# Mutating a nanobody against an ATP synthase subunit

The starting design is a 121-residue nanobody that takes up no reliable position on its target. That target is the ATP synthase F1 complex delta/epsilon subunit N-terminal domain-containing protein from candidate phyla bacteria, possibly just one domain of it. All structures and binding effects here are predictions rather than measurements, and they may be mistaken.

Target: MAEQPRFKVKVFSPYQTFYKGTALSLSAQNATGPFDVLFNHGNFFTLISPGIVRVDTGYDTVEIEVTRGIMRVADNNVTLFANV

Starting nanobody: EVQLVESGGGLVQAGGSLRLSCAASGRTSDTVDMGWFRQAPGKERTFVARIIPFIDFPYYADSVKGRFTISRDNAKNTVYLQMNSLKPEDTAIYYCAAETLLGDDDEYDYWGQGTQVTVSS

Computed backbone of the complex, before any changes:
Amino acid sequence: MAEQPRFKVKVFSPYQTFYKGTALSLSAQNATGPFDVLFNHGNFFTLISPGIVRVDTGYDTVEIEVTRGIMRVADNNVTLFANV
Amino acid sequence: EVQLVESGGGLVQAGGSLRLSCAASGRTSDTVDMGWFRQAPGKERTFVARIIPFIDFPYYADSVKGRFTISRDNAKNTVYLQMNSLKPEDTAIYYCAAETLLGDDDEYDYWGQGTQVTVSS
């Protein structure tokens, strides 16, 4: 059975990694409101507003409380450096 | 697919300084973390410092905090370790390492050959 397309994700702080792996989707929020990242999302760089970042791994949902952060989306890779 | 080359090691007296360089080449755009580790003879390799390249955020082991400074030159894809107030216990082989998103684990994927630092009393 073909799997849905996935992208690579790392969500971390200077002191720990909250998630590193693949995802079907990631939900987060910035100054304009909530947004979702899926496979083949366009490149973008944003500050992350306080809230829960949700990573749908296809098997479970990883929820990460973020007070602030910086996210980069490029080439089916998502990097979120959180709580800085 | 990332190559790391260290330089700048040598012999220095206690209280002295050295600056290590780690030049990265190859596919560096996926690099999320770069750092320095060291290994003294007969000991485990231990963490020294790391930097998060896309925001230039440094982090240090307690044993080197205030004495060592990690930095990056984005234009040269080079990470530096400025080591000041060196002590004999800083004697070790220093390794540069990089983590990419292409690996599935939370481990450094690429390592340099190491450069020897020797601090005499």

Numbering runs sequentially along each chain. Every mutation is in the nanobody, mostly as part of a single or double change to its binding loops, CDR1 to CDR3. Each mutant is compared with the template, the best design so far.

## Leu101 to Glu

What does an acid do in place of this CDR3 leucine?

Result: The mutant is a poorer predicted binder. Neither it nor the template docks reliably, so contacts cannot explain why.

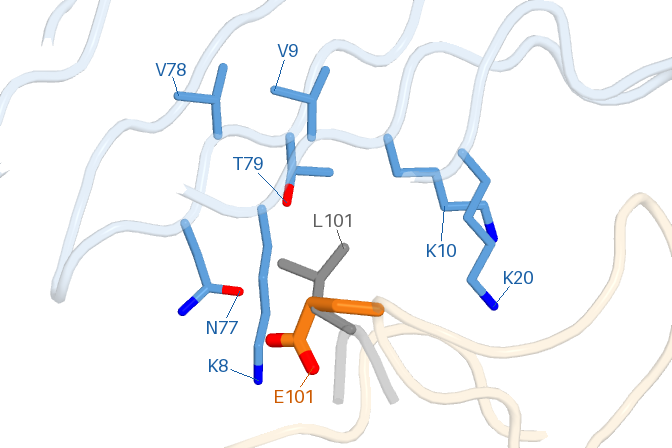
Leu101 to Glu near target Lys8, Lys10 and Lys20, with the old side chain gray, the new one orange and target residues blue. Each close-up shows one of several predicted models, with close polar atoms joined by dashes; some don't hold up in repeat predictions, and the text doesn't count them.

## Phe54 to Trp

How does a larger ring fare in CDR2?

Result: Predicted binding is about the same. Trp54 does settle against target Phe45, Ile70, Arg72, Thr79 and Phe81, a largely hydrophobic patch, but the template keeps Phe54.

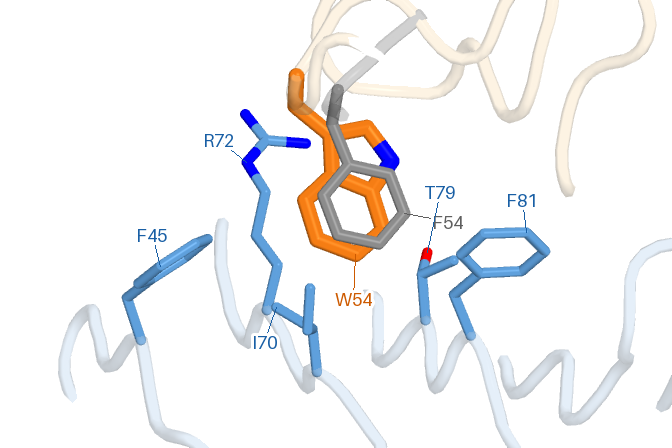
Phe54 to Trp beside target Phe45, Ile70, Arg72, Thr79 and Phe81.

## Leu101 to Val

What about a shorter hydrophobic side chain in CDR3?

Result: The predicted effect is negative. Again there is no dependable pose to interpret, though leucine is now preferred over both an acid and a smaller hydrophobe.

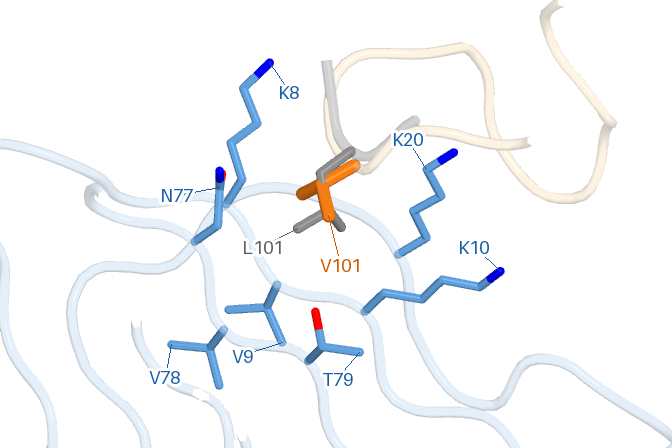
Leu101 to Val near target Lys8, Val9, Lys10 and Lys20.

## Asp30 to Ser

What happens when CDR1 trades an acid for a small hydroxyl?

Result: The modelled interaction gets much stronger, and this mutant becomes the template. The nanobody now has a defined pose, although Ser30 only grazes target Asn77. Its neighbor Ser29 hydrogen-bonds to target Asp75, so the old aspartate may have put negative charge too near that acid.

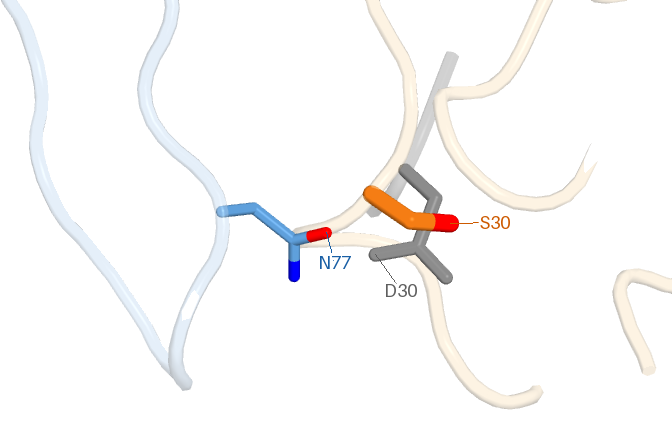
Asp30 to Ser beside target Asn77.

## Ser29 to Gln and Glu99 to Asp

What follows from lengthening a CDR1 side chain while shortening a CDR3 acid?

Result: The pair is predicted to destabilize the complex greatly. In the template, Ser29 hydrogen-bonds to target Asp75 and, through a backbone bond, to Arg72, while Glu99 forms salt bridges with target Lys10 and Lys20. The mutant loses its defined pose, and either mutation could be responsible.

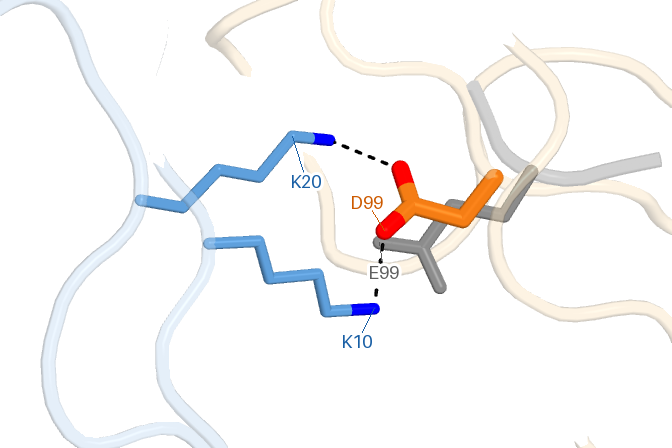
Glu99 to Asp with target Lys10 and Lys20.

## Thr31 to Gln and Asp105 to Phe

How do an amide in CDR1 and a ring in CDR3 fare together?

Result: This is expected to be a far weaker binder. Thr31 and Asp105 make backbone hydrogen bonds to target Arg72 and Lys20, respectively. With both side chains enlarged, no reliable pose remains, and their effects cannot be separated.

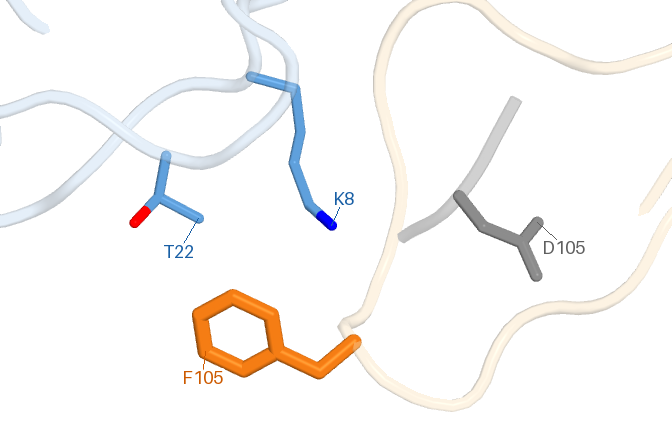
Asp105 to Phe, laid onto the template's pose, near target Lys8 and Thr22.

## Asp104 to Gln

What if this CDR3 acid becomes a neutral amide?

Result: The modelled interaction is essentially unchanged, so Asp104 stays. Its salt bridge with target Lys8 gives way to a glancing contact with Lys20, suggesting that this charge pair contributes little.

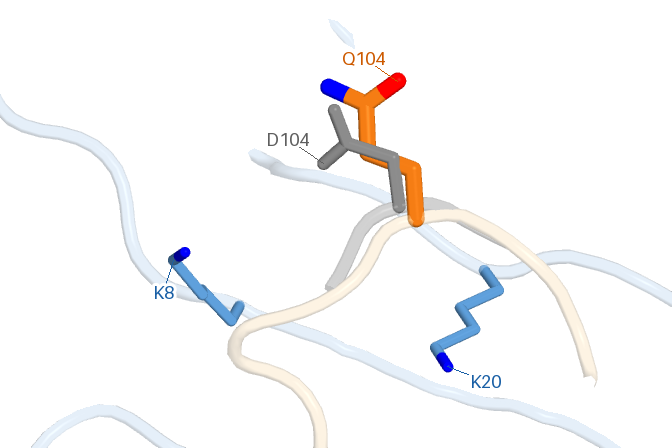
Asp104 to Gln with target Lys8 and Lys20.

## Glu99 to Gln

And an amide in place of another CDR3 acid?

Result: The predicted effect is strongly negative. Salt bridges to target Lys10 and Lys20 are reduced to a hydrogen bond with Lys10. Glutamine has nearly the shape of glutamate, so the missing charge is the likely cause.

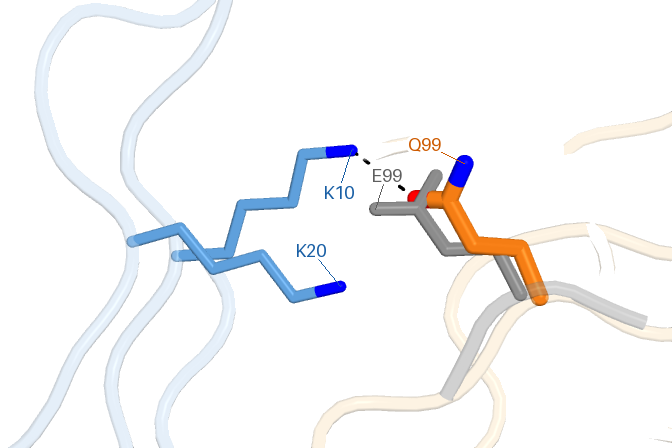
Glu99 to Gln with target Lys10 and Lys20.

## Asp33 to Phe

What does an aromatic ring do in place of this CDR1 acid?

Result: The mutant is a better predicted binder and becomes the template. Asp33 has no consistent partner, whereas Phe33 rests against target Phe12. Covering that hydrophobic ring plausibly outweighs the contact that nanobody Phe54 loses with target Ile70.

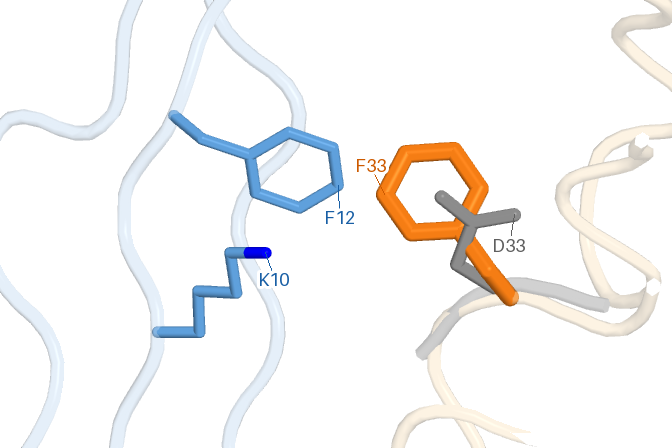
Asp33 to Phe with target Lys10 and Phe12.

## Ser29 to Ile

How does a branched hydrophobe fare at this CDR1 position?

Result: The modelled interaction gets far weaker, and the pose becomes uncertain. Isoleucine lacks the hydroxyl that serine can offer target Asp75, and its bulk may also disturb the backbone bond to target Arg72.

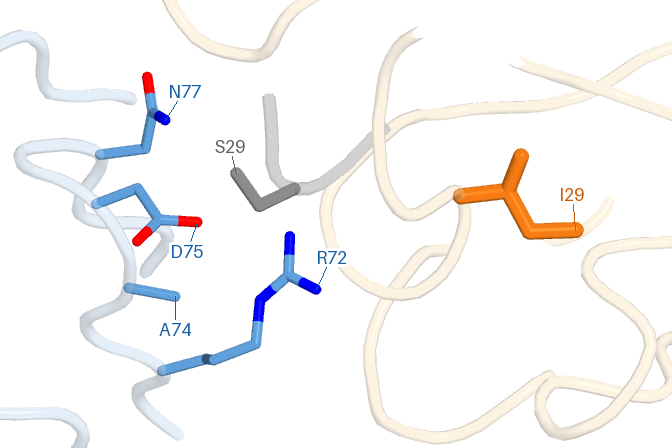
Ser29 to Ile, laid onto the template's pose, near target Arg72, Ala74, Asp75 and Asn77.

## Asp106 to Lys

What comes of reversing this CDR3 charge?

Result: The change is predicted to destabilize the complex. Asp106 forms a salt bridge with target Lys10 and a hydrogen bond with Thr17; Lys106 merely brushes target Lys20. Nanobody Asp105 also loses its backbone bond to Lys20. A positive charge probably sits badly among these lysines.

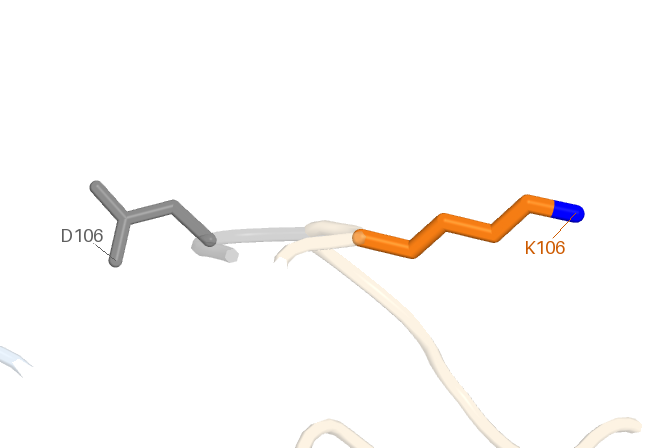
Asp106 to Lys, with the old binder laid onto the new pose and no target residue close enough to draw.

## Phe57 to Leu

What if this CDR2 ring becomes aliphatic?

Result: The predicted effect is neutral, and Phe57 stays. Leucine leans on target Phe81 as phenylalanine does, and nanobody Phe54 regains target Ile70. A nonaromatic hydrophobe seems sufficient here.

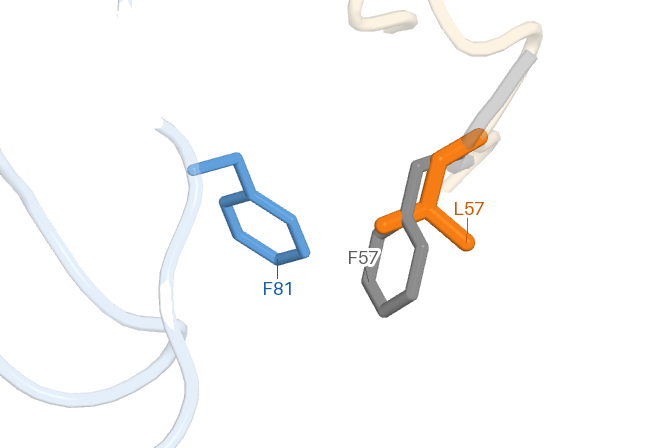
Phe57 to Leu beside target Phe81.

## Phe57 to Asp and Gly103 to His

How do an acid in CDR2 and a histidine in CDR3 combine?

Result: The mutant is a much poorer predicted binder, with no settled pose. Aspartate is an unlikely partner for target Phe81, but histidine also adds bulk where glycine just reaches target Lys20. Either could be the cause.

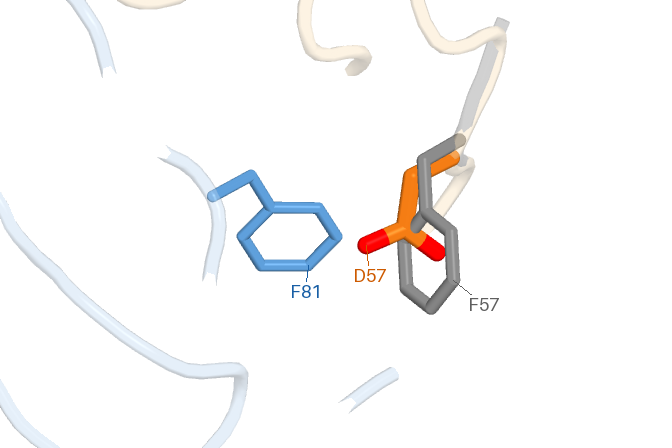
Phe57 to Asp, laid onto the template's pose, beside target Phe81.

## Glu99 to Asp

What does shortening this CDR3 acid do on its own?

Result: The modelled interaction gets much weaker. Salt bridges to target Lys10 and Lys20 persist, and nanobody Val32 even gains a contact with target Thr79, so the contacts do not explain the drop. Perhaps the shorter acid reaches the lysines only by straining the loop.

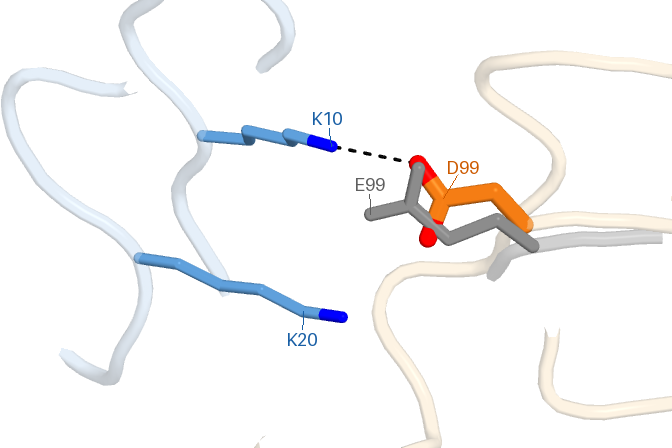
Glu99 to Asp with target Lys10 and Lys20.

## Asp105 to Ser

What happens with serine at this CDR3 position?

Result: Predicted binding hardly changes, and Asp105 stays. The backbone hydrogen bond to target Lys20 survives, which suggests it does not depend on an acidic side chain.

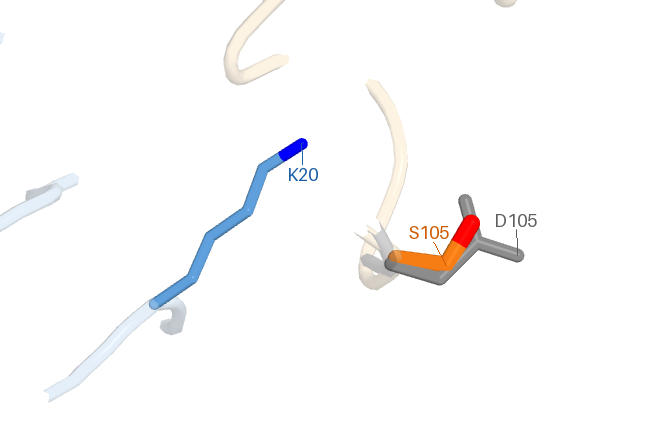
Asp105 to Ser beside target Lys20.

## Ser29 to Asp and Ile52 to Val

What about an acid in CDR1 with a smaller hydrophobe in CDR2?

Result: The predicted effect is large and negative. Asp29 keeps the backbone bond to target Arg72 and touches Ala74, but it faces target Asp75 with a like charge and no hydrogen bond. Val52 retains isoleucine's contacts with target Phe12 and Phe81, and nanobody Phe54 regains target Ile70. Repulsion is the likelier cause, though neither mutation is tested alone.

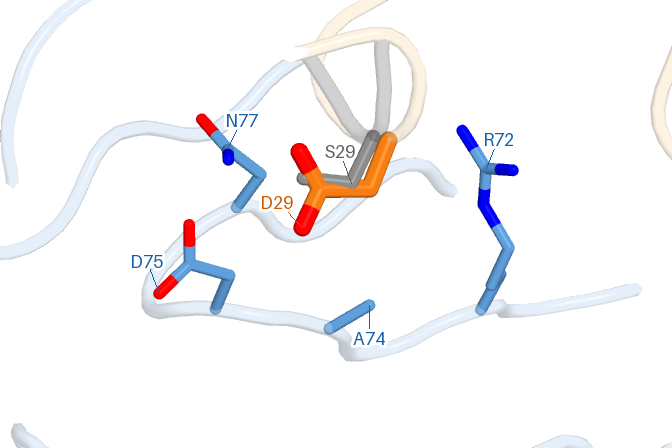
Ser29 to Asp with target Arg72, Ala74, Asp75 and Asn77.

## Phe57 to Trp and Gly103 to Thr

How do a larger CDR2 ring and a CDR3 threonine fare together?

Result: This mutant is expected to be a stronger binder and becomes the template. Trp57 keeps the contact with target Phe81 and extends to Pro14. Thr103 skims target Lys8 as well as the Lys20 that glycine grazes. Broader hydrophobic packing may help, but the gain belongs to the pair.

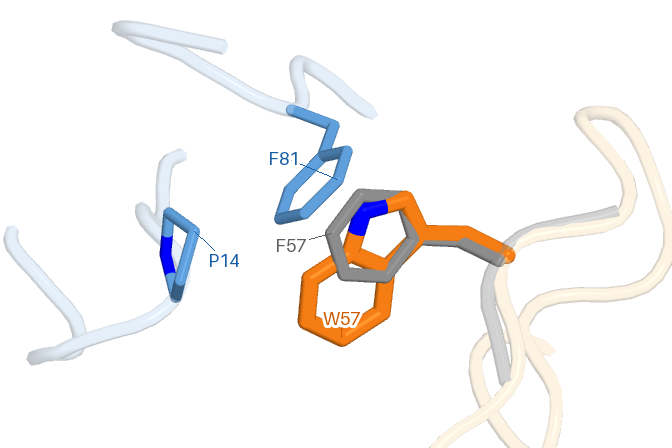
Phe57 to Trp with target Pro14 and Phe81.

## The final design

The best design carries Asp30 to Ser, Asp33 to Phe, Phe57 to Trp and Gly103 to Thr. It is a far better predicted binder than the start, with a well-defined modelled interface.

Final nanobody: EVQLVESGGGLVQAGGSLRLSCAASGRTSSTVFMGWFRQAPGKERTFVARIIPFIDWPYYADSVKGRFTISRDNAKNTVYLQMNSLKPEDTAIYYCAAETLLTDDDEYDYWGQGTQVTVSS

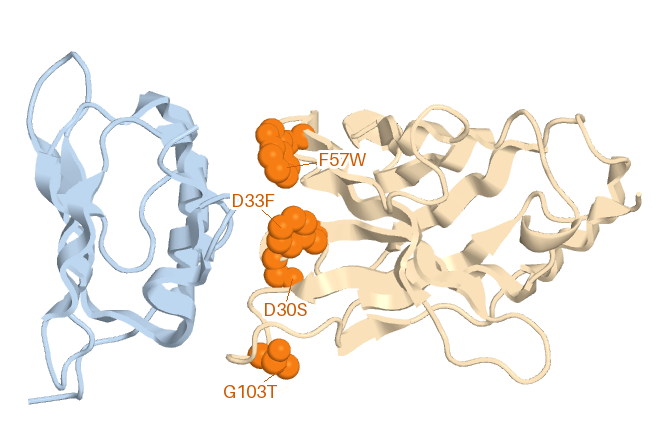
The final complex, with the target pale blue, the nanobody pale orange and side chains that differ from the start as orange spheres.

## What this target wants

The predictions favor hydrophobic side chains over the target's nonpolar strand surface. Nanobody Val32, Phe33 and Ile52 cover target Phe12, while Ile52, Ile55 and Trp57 surround target Phe81. Nanobody Phe54 lies against target Phe45, Arg72 and Thr79.

Facing the target's lysines, they favor acids in CDR3. Position 99 needs both the charge and the length of glutamate to pair with target Lys10 and Lys20, and position 106 prefers aspartate to lysine. Leu101 packs among these lysines and is best left as leucine. The backbone at nanobody positions 100 to 102 and 105 hydrogen-bonds to target Lys8 and Lys20, while the charges at 104 and 105 each appear dispensable.

Near target Asp75, the predictions favor small, neutral serines at nanobody positions 29 and 30. Avoid bulk at 29 and an acid at 30, and probably an acid at 29 too.